# Side-chain replacements in a minibinder against a Pseudokineococcus DUF4262 protein

Target, a DUF4262 domain-containing protein from Pseudokineococcus: MCELCPIDLSDIVEEHRQEVDADGFSIVHTTGGTSGYPLTYTVGLSRQDGQRDLLVSGAPVALSYLLVDRLARRVLAGEHFDAGDQLDDLGRVLMRFEPVSHPECAVILQAMYAEDGPPLPLLQVVWRDDHGRWPWEELDAGVDLVQT

Starting binder, 68 residues: NLEDLIYYLLQYMKDMTESGPSEASLDNVLSQLRDFAEEDDDVTEDDLEDLLDVLKRFFRFVRRYRRI

The site was largely helical. The target's Val61, Ala62, Leu63, Tyr65 and Leu66 formed a mostly nonpolar patch beside a strand carrying Ile27 and His29. Around it lay the acidic Glu15, Glu19, Asp23 and Asp69 and the basic Arg70, Arg73 and Arg92. The binder met this surface with its first and third helices.

All structures and all effects on binding were computed, not measured. Each step replaced binder residues in the baseline, the best design up to that point.

## Step 1: Leu51Trp and Arg57His

In the third helix, Leu51 grazed the target's Arg70, while Arg57 formed a salt bridge with target Asp69, close to the like-charged Arg73. The predicted effect was negative, and the baseline stood. Trp51 lay against target Leu66 and Arg70, and His57 hydrogen-bonded to target Asp23. Losing the Asp69 bridge may have outweighed these contacts, although the tryptophan could also have been responsible.

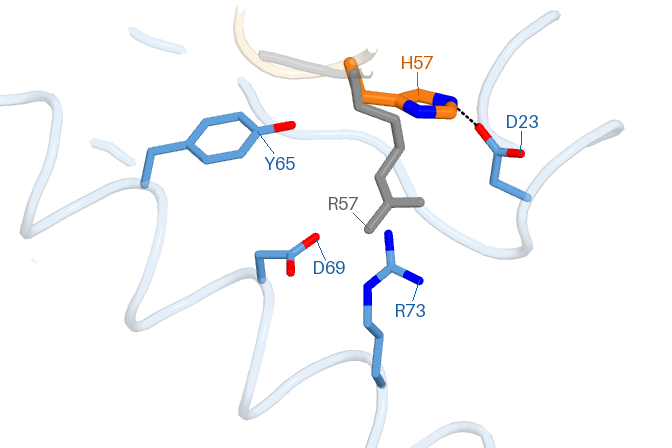
Arg57His near target Asp23, Tyr65, Asp69 and Arg73, with the old side chain gray, the new one orange and target residues blue. Only one of the repeated predictions is pictured each time, with dashes for its possible hydrogen bonds; a bond that most other predictions lack is treated as absent in the text.

## Step 2: Phe61Leu

The binder's Phe61, also in the third helix, rested against target His29, Val61 and Tyr65. By the model, the variant was less likely to bind, and it was dropped. Leucine still reached His29 and Tyr65 but not Val61, which binder Phe58 now touched. A broad aromatic ring probably filled this space better.

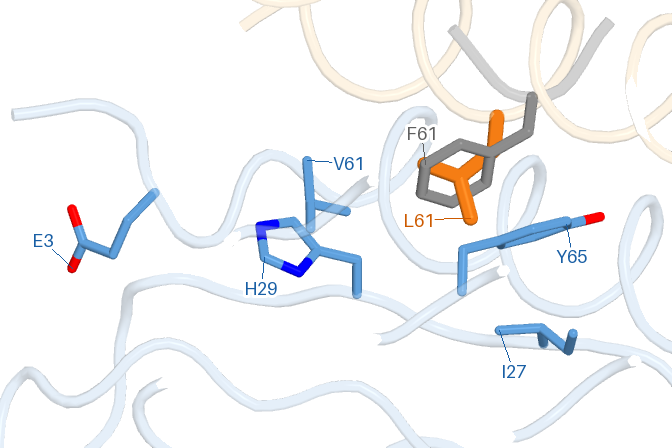
Phe61Leu with target Ile27, His29, Val61 and Tyr65.

## Step 3: Met13Ser and Asp50Phe

Met13, in the first helix, contacted target Ala62; Asp50, in the third, had no stable partner. The pair brought a large predicted loss and was discarded. The binder could no longer be placed reliably. Serine may have removed useful nonpolar bulk, but the phenylalanine's contribution could not be separated.

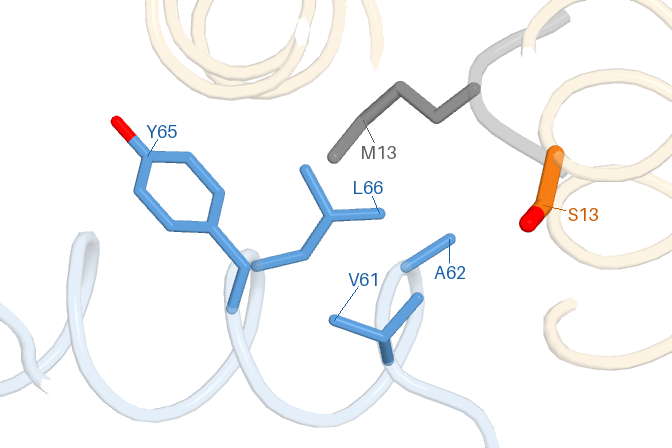
Met13Ser with target Val61, Ala62, Tyr65 and Leu66.

## Step 4: Arg67Lys and Ile68Val

At the binder's C-terminus, Arg67 paired with target Glu15, and Ile68 made no lasting contact. The predicted effect was neutral, so the baseline remained. Neither new residue engaged the target steadily, suggesting that this terminal salt bridge was dispensable.

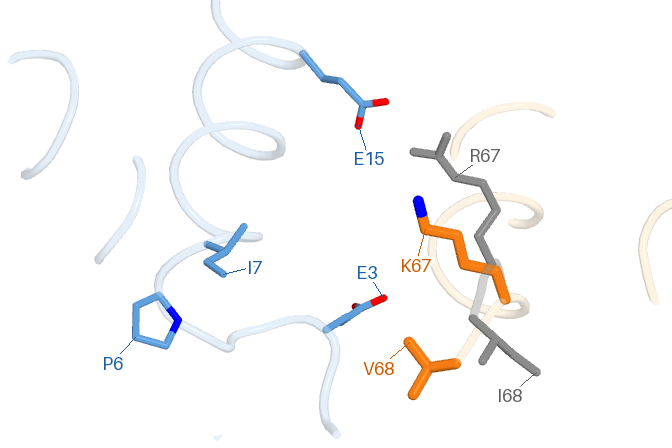
Arg67Lys and Ile68Val near target Pro6, Ile7 and Glu15.

## Step 5: Glu49Asp

Glu49, in the third helix, had no consistent contact with the target. The variant was about as likely to bind, by the model, and was not adopted. Aspartate likewise found no partner, as expected when an acid outside the interface is merely shortened.

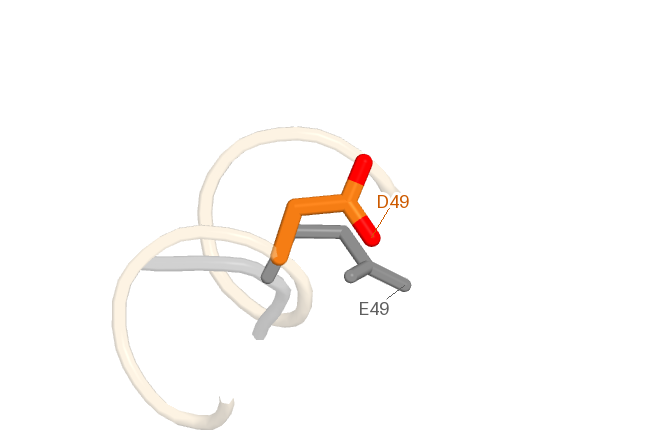
Glu49Asp, with no target residue near enough to draw.

## Step 6: Asp4Ala, Tyr7Leu, Tyr8Arg and Leu51Ser

Asp4, Tyr7 and Tyr8 in the first helix lacked stable target contacts, and Leu51 only brushed target Arg70. Together the replacements gave a predicted gain and entered the baseline. None of the new residues bound the target steadily in the model, but binder Met13 now also reached target Tyr65 and Leu66. The first helix may have settled differently, although no single replacement could be credited.

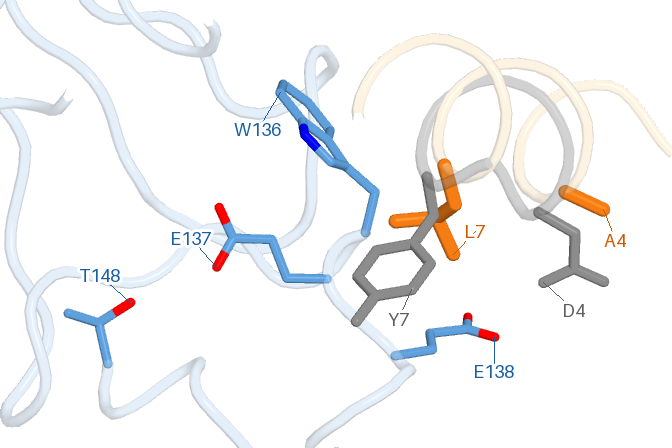
Tyr7Leu and Asp4Ala near target Trp136, Glu137, Glu138 and Thr148.

## Step 7: Glu3Lys and Met13Tyr

The binder's Glu3 lightly touched target Arg92, and Met13 lay across target Ala62, Tyr65 and Leu66. The predicted effect was strongly negative, and both were rejected. No dependable arrangement of the complex emerged. Lysine could have repelled Arg92, or a rigid ring could have fitted poorly where flexible methionine had lain.

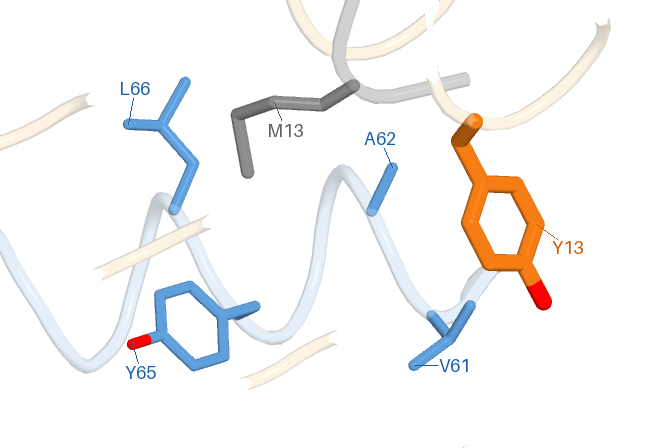
Met13Tyr, overlaid on the baseline pose, with target Val61, Ala62, Tyr65 and Leu66.

## Step 8: Val54Thr

Val54, in the third helix, skimmed target Tyr65, Leu66 and Asp69. There was no clear predicted gain or loss, and valine stayed. Threonine hydrogen-bonded to target Asp69 and Arg73, and binder Asp53 gained a salt bridge to Arg73. The new bonds may only have repaid the cost of stripping water from these polar groups.

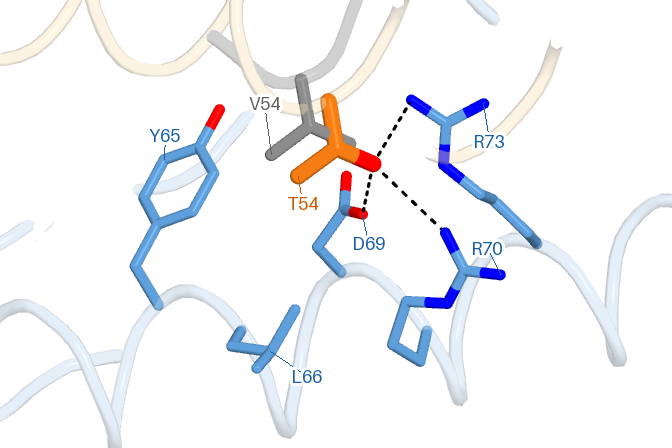
Val54Thr with target Tyr65, Leu66, Asp69, Arg70 and Arg73.

## Step 9: Tyr65Met

Late in the third helix, the binder's Tyr65 hydrogen-bonded to target His16 and leaned on His29. The model rated the variant more likely to bind, making it the baseline. Methionine kept the His29 contact and gave up the hydrogen bond. The contacts alone did not explain the gain; perhaps a flexible side chain fitted more easily beside the strand.

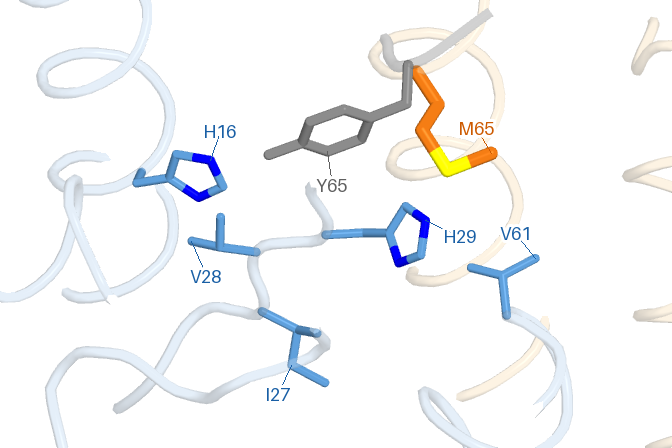
Tyr65Met with target His16, Ile27, Val28, His29 and Val61.

## Step 10: Leu10Met

Leu10, in the first helix, sat against target Ala62, Leu63 and Leu66. Its replacement produced a predicted loss and was not kept. Methionine retained Leu63 and Leu66 but lost Ala62, suggesting that leucine's branched shape suited the patch better.

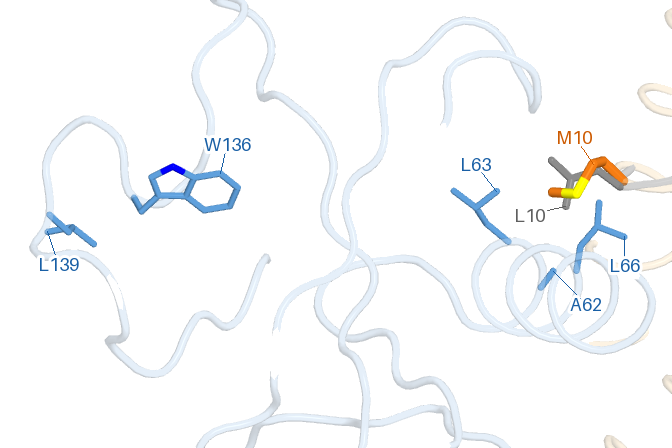
Leu10Met with target Ala62, Leu63 and Leu66.

## Step 11: Val54Ile, Arg60Pro, Phe61Tyr and Arg64Lys

Along the third helix, Val54 grazed the target, Arg60 paired with target Glu19, and Arg64 with Glu15 and Glu19. Phe61 contacted target Ile27, His29, Val61 and Tyr65. This variant was far less likely to bind, by the model, and was set aside. Its position on the target was uncertain. Proline, which disrupts helices and here removed a charge, was a plausible but unproven cause.

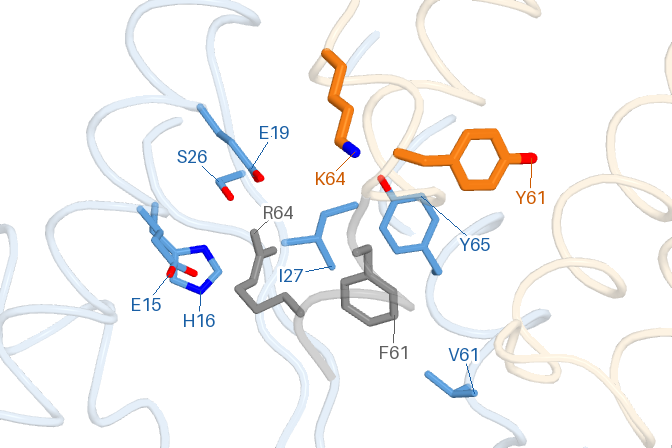
Phe61Tyr and Arg64Lys, overlaid on the baseline pose, near target Glu15, Glu19, Ile27, Val61 and Tyr65.

## Step 12: Lys14Arg, Asp50Ser, Arg57Tyr and Phe58Leu

Lys14 brushed target Ala62, Asp50 and Arg57 formed salt bridges with target Arg73 and Asp69 respectively, and Phe58 covered target Ala62 and Tyr65. A large predicted loss left the baseline unchanged. The model found no trustworthy placement, possibly because charge pairing and aromatic contact were removed together.

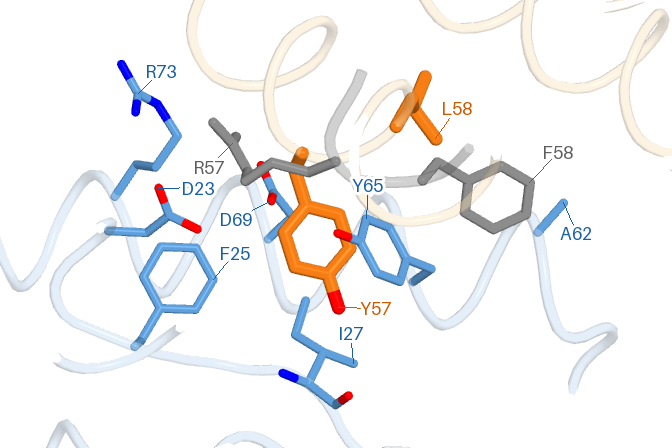
Arg57Tyr and Phe58Leu, overlaid on the baseline pose, near target Asp23, Ala62, Tyr65 and Asp69.

## Step 13: Phe58Tyr

This step added a hydroxyl to the binder ring lying against target Ala62 and Tyr65. The predicted effect was sharply negative, and phenylalanine was retained. Tyrosine touched the same residues, while binder Arg60 lost some contact with target Glu19. These shifts hardly explained the size of the loss; the hydroxyl may have been poorly accommodated in nonpolar surroundings.

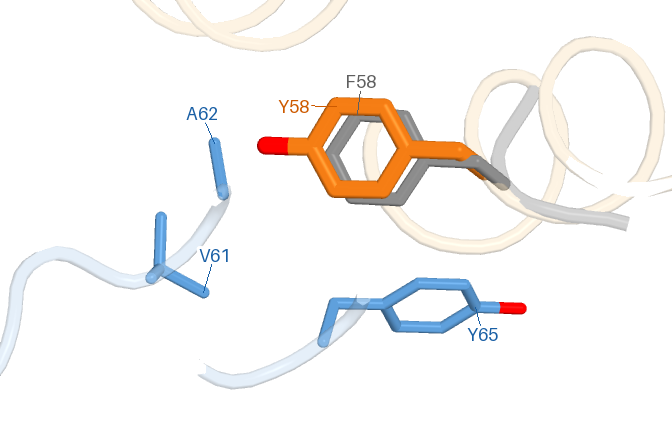
Phe58Tyr with target Val61, Ala62 and Tyr65.

## Step 14: Ile6Gln, Met13Phe, Lys14Met and Arg57Phe

Ile6 rested on target Arg70, Met13 on target Ala62, Tyr65 and Leu66, and Lys14 lightly on Ala62; Arg57 paired with target Asp69. By the model, binding became much less likely, and the set was abandoned. The complex had no well-defined geometry. Changes at binder positions 13 and 57 again accompanied a loss, though neither was isolated.

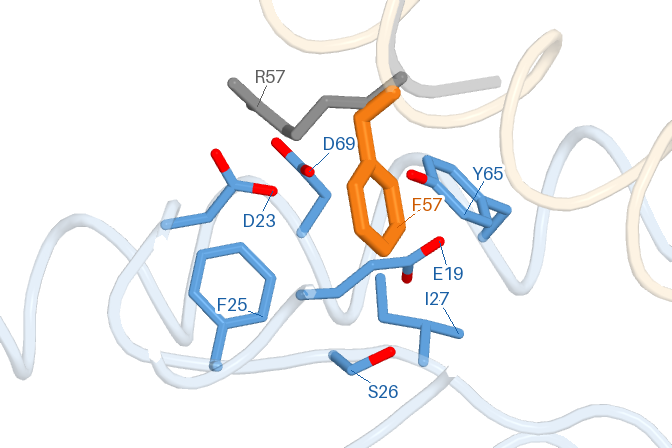
Arg57Phe, overlaid on the baseline pose, near target Asp23, Phe25, Tyr65 and Asp69.

## Step 15: Phe61Leu and Arg64Gln

Phe61 spanned target Ile27, His29, Val61 and Tyr65, and Arg64 bridged target Glu15 and Glu19. The result was a predicted loss, so neither was carried forward. Leucine missed Ile27 and Val61, while glutamine touched target Ile12 and hydrogen-bonded to Glu15 and His16. Because Phe61Leu alone had been unfavorable earlier, the effect of losing the arginine remained unclear.

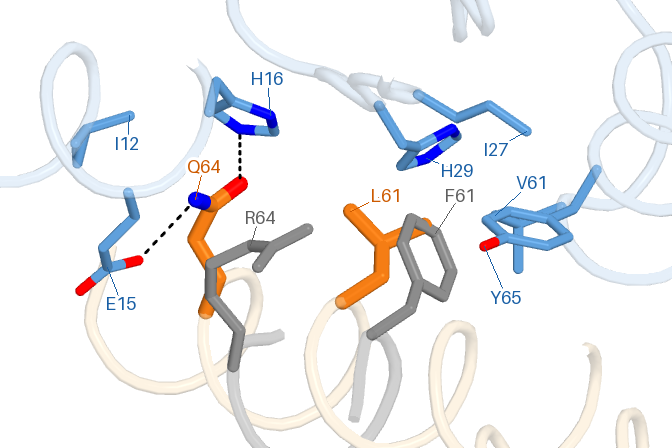
Phe61Leu and Arg64Gln with target Ile12, Glu15, His16, Ile27, His29, Val61 and Tyr65.

## Step 16: Leu10Asn

Here a polar amide replaced the binder leucine covering target Ala62, Leu63 and Leu66. The predicted loss was large, and leucine stayed. Asparagine only skimmed Ala62 and Leu63. Taken with the milder loss for methionine, this suggested that the position needed both nonpolar character and a matching shape.

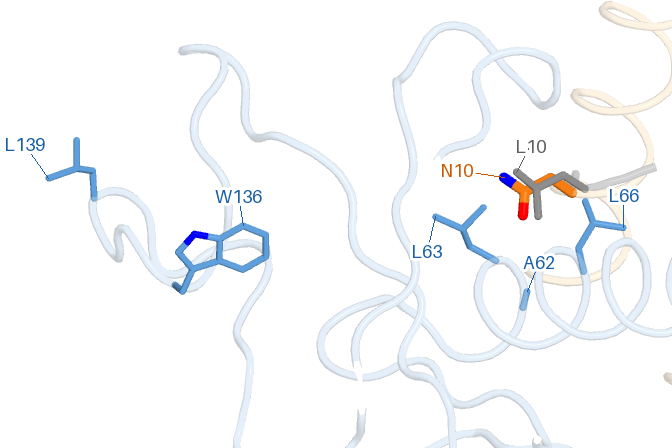
Leu10Asn with target Ala62, Leu63 and Leu66.

## Step 17: Asn1Ser and Val29Tyr

Neither the N-terminal Asn1 nor Val29, in the binder's second helix, contacted the target consistently. The predicted effect was positive, and both replacements joined the baseline. The new residues also lacked stable target contacts, so the interface offered no explanation; an effect on the binder's own fold was possible.

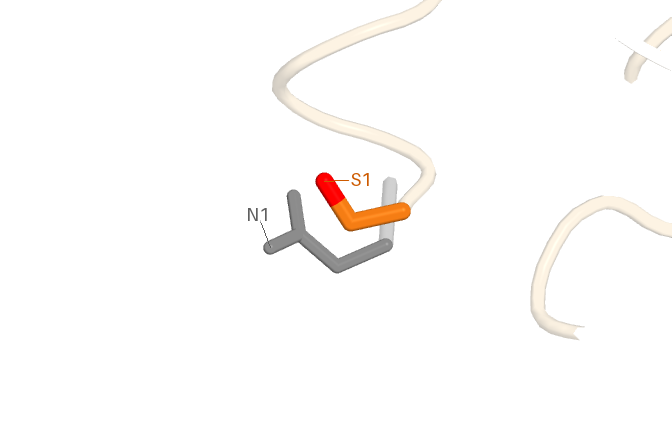
Asn1Ser, with no target residue near enough to draw.

## The resulting design

The best design carried Asn1Ser, Asp4Ala, Tyr7Leu, Tyr8Arg, Val29Tyr, Leu51Ser and Tyr65Met. By the model, it was far more likely to bind than the starting binder, and its interface was predicted with confidence.

Final binder: SLEALILRLLQYMKDMTESGPSEASLDNYLSQLRDFAEEDDDVTEDDLEDSLDVLKRFFRFVRRMRRI

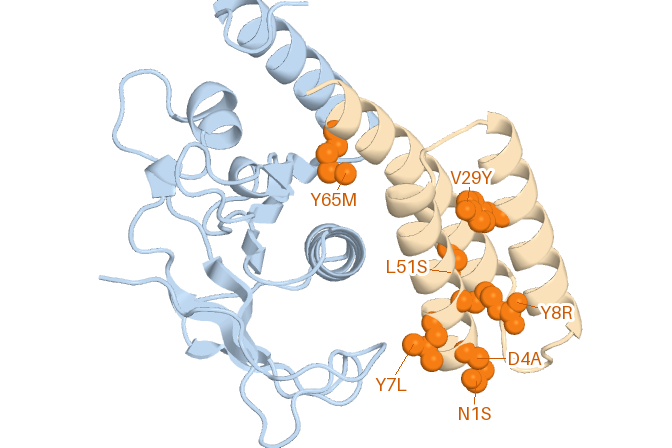
The final complex, with the target pale blue, the binder pale orange and side chains differing from the start as orange spheres.

## What the predictions favored

The predictions favored a closely fitted nonpolar core. Single replacements supported binder Leu10 over target Ala62, Leu63 and Leu66, Phe58 over Ala62 and Tyr65, and Phe61 against Ile27, His29, Val61 and Tyr65. Methionine was preferred to tyrosine at binder position 65, beside target His29. Binder Met13 also appeared worth keeping, although it was only replaced in combination.

Around this core, the best design had complementary charges: binder Arg57, Arg60 and Arg64 faced the target's acids, while binder Glu3 met target Arg92, and binder Asp50 and Asp53 met Arg73. None of these was tested alone. Binder positions 49, 54, 67 and 68 tolerated conservative changes, and several retained replacements lay outside the interface.

The clearest things to avoid were a polar residue at binder position 10, a hydroxyl on the ring at 58 and a smaller aliphatic residue at 61. Less certainly, the predictions also argued against serine or aromatic rings at 13, loss of the arginine at 57 and proline within the third helix.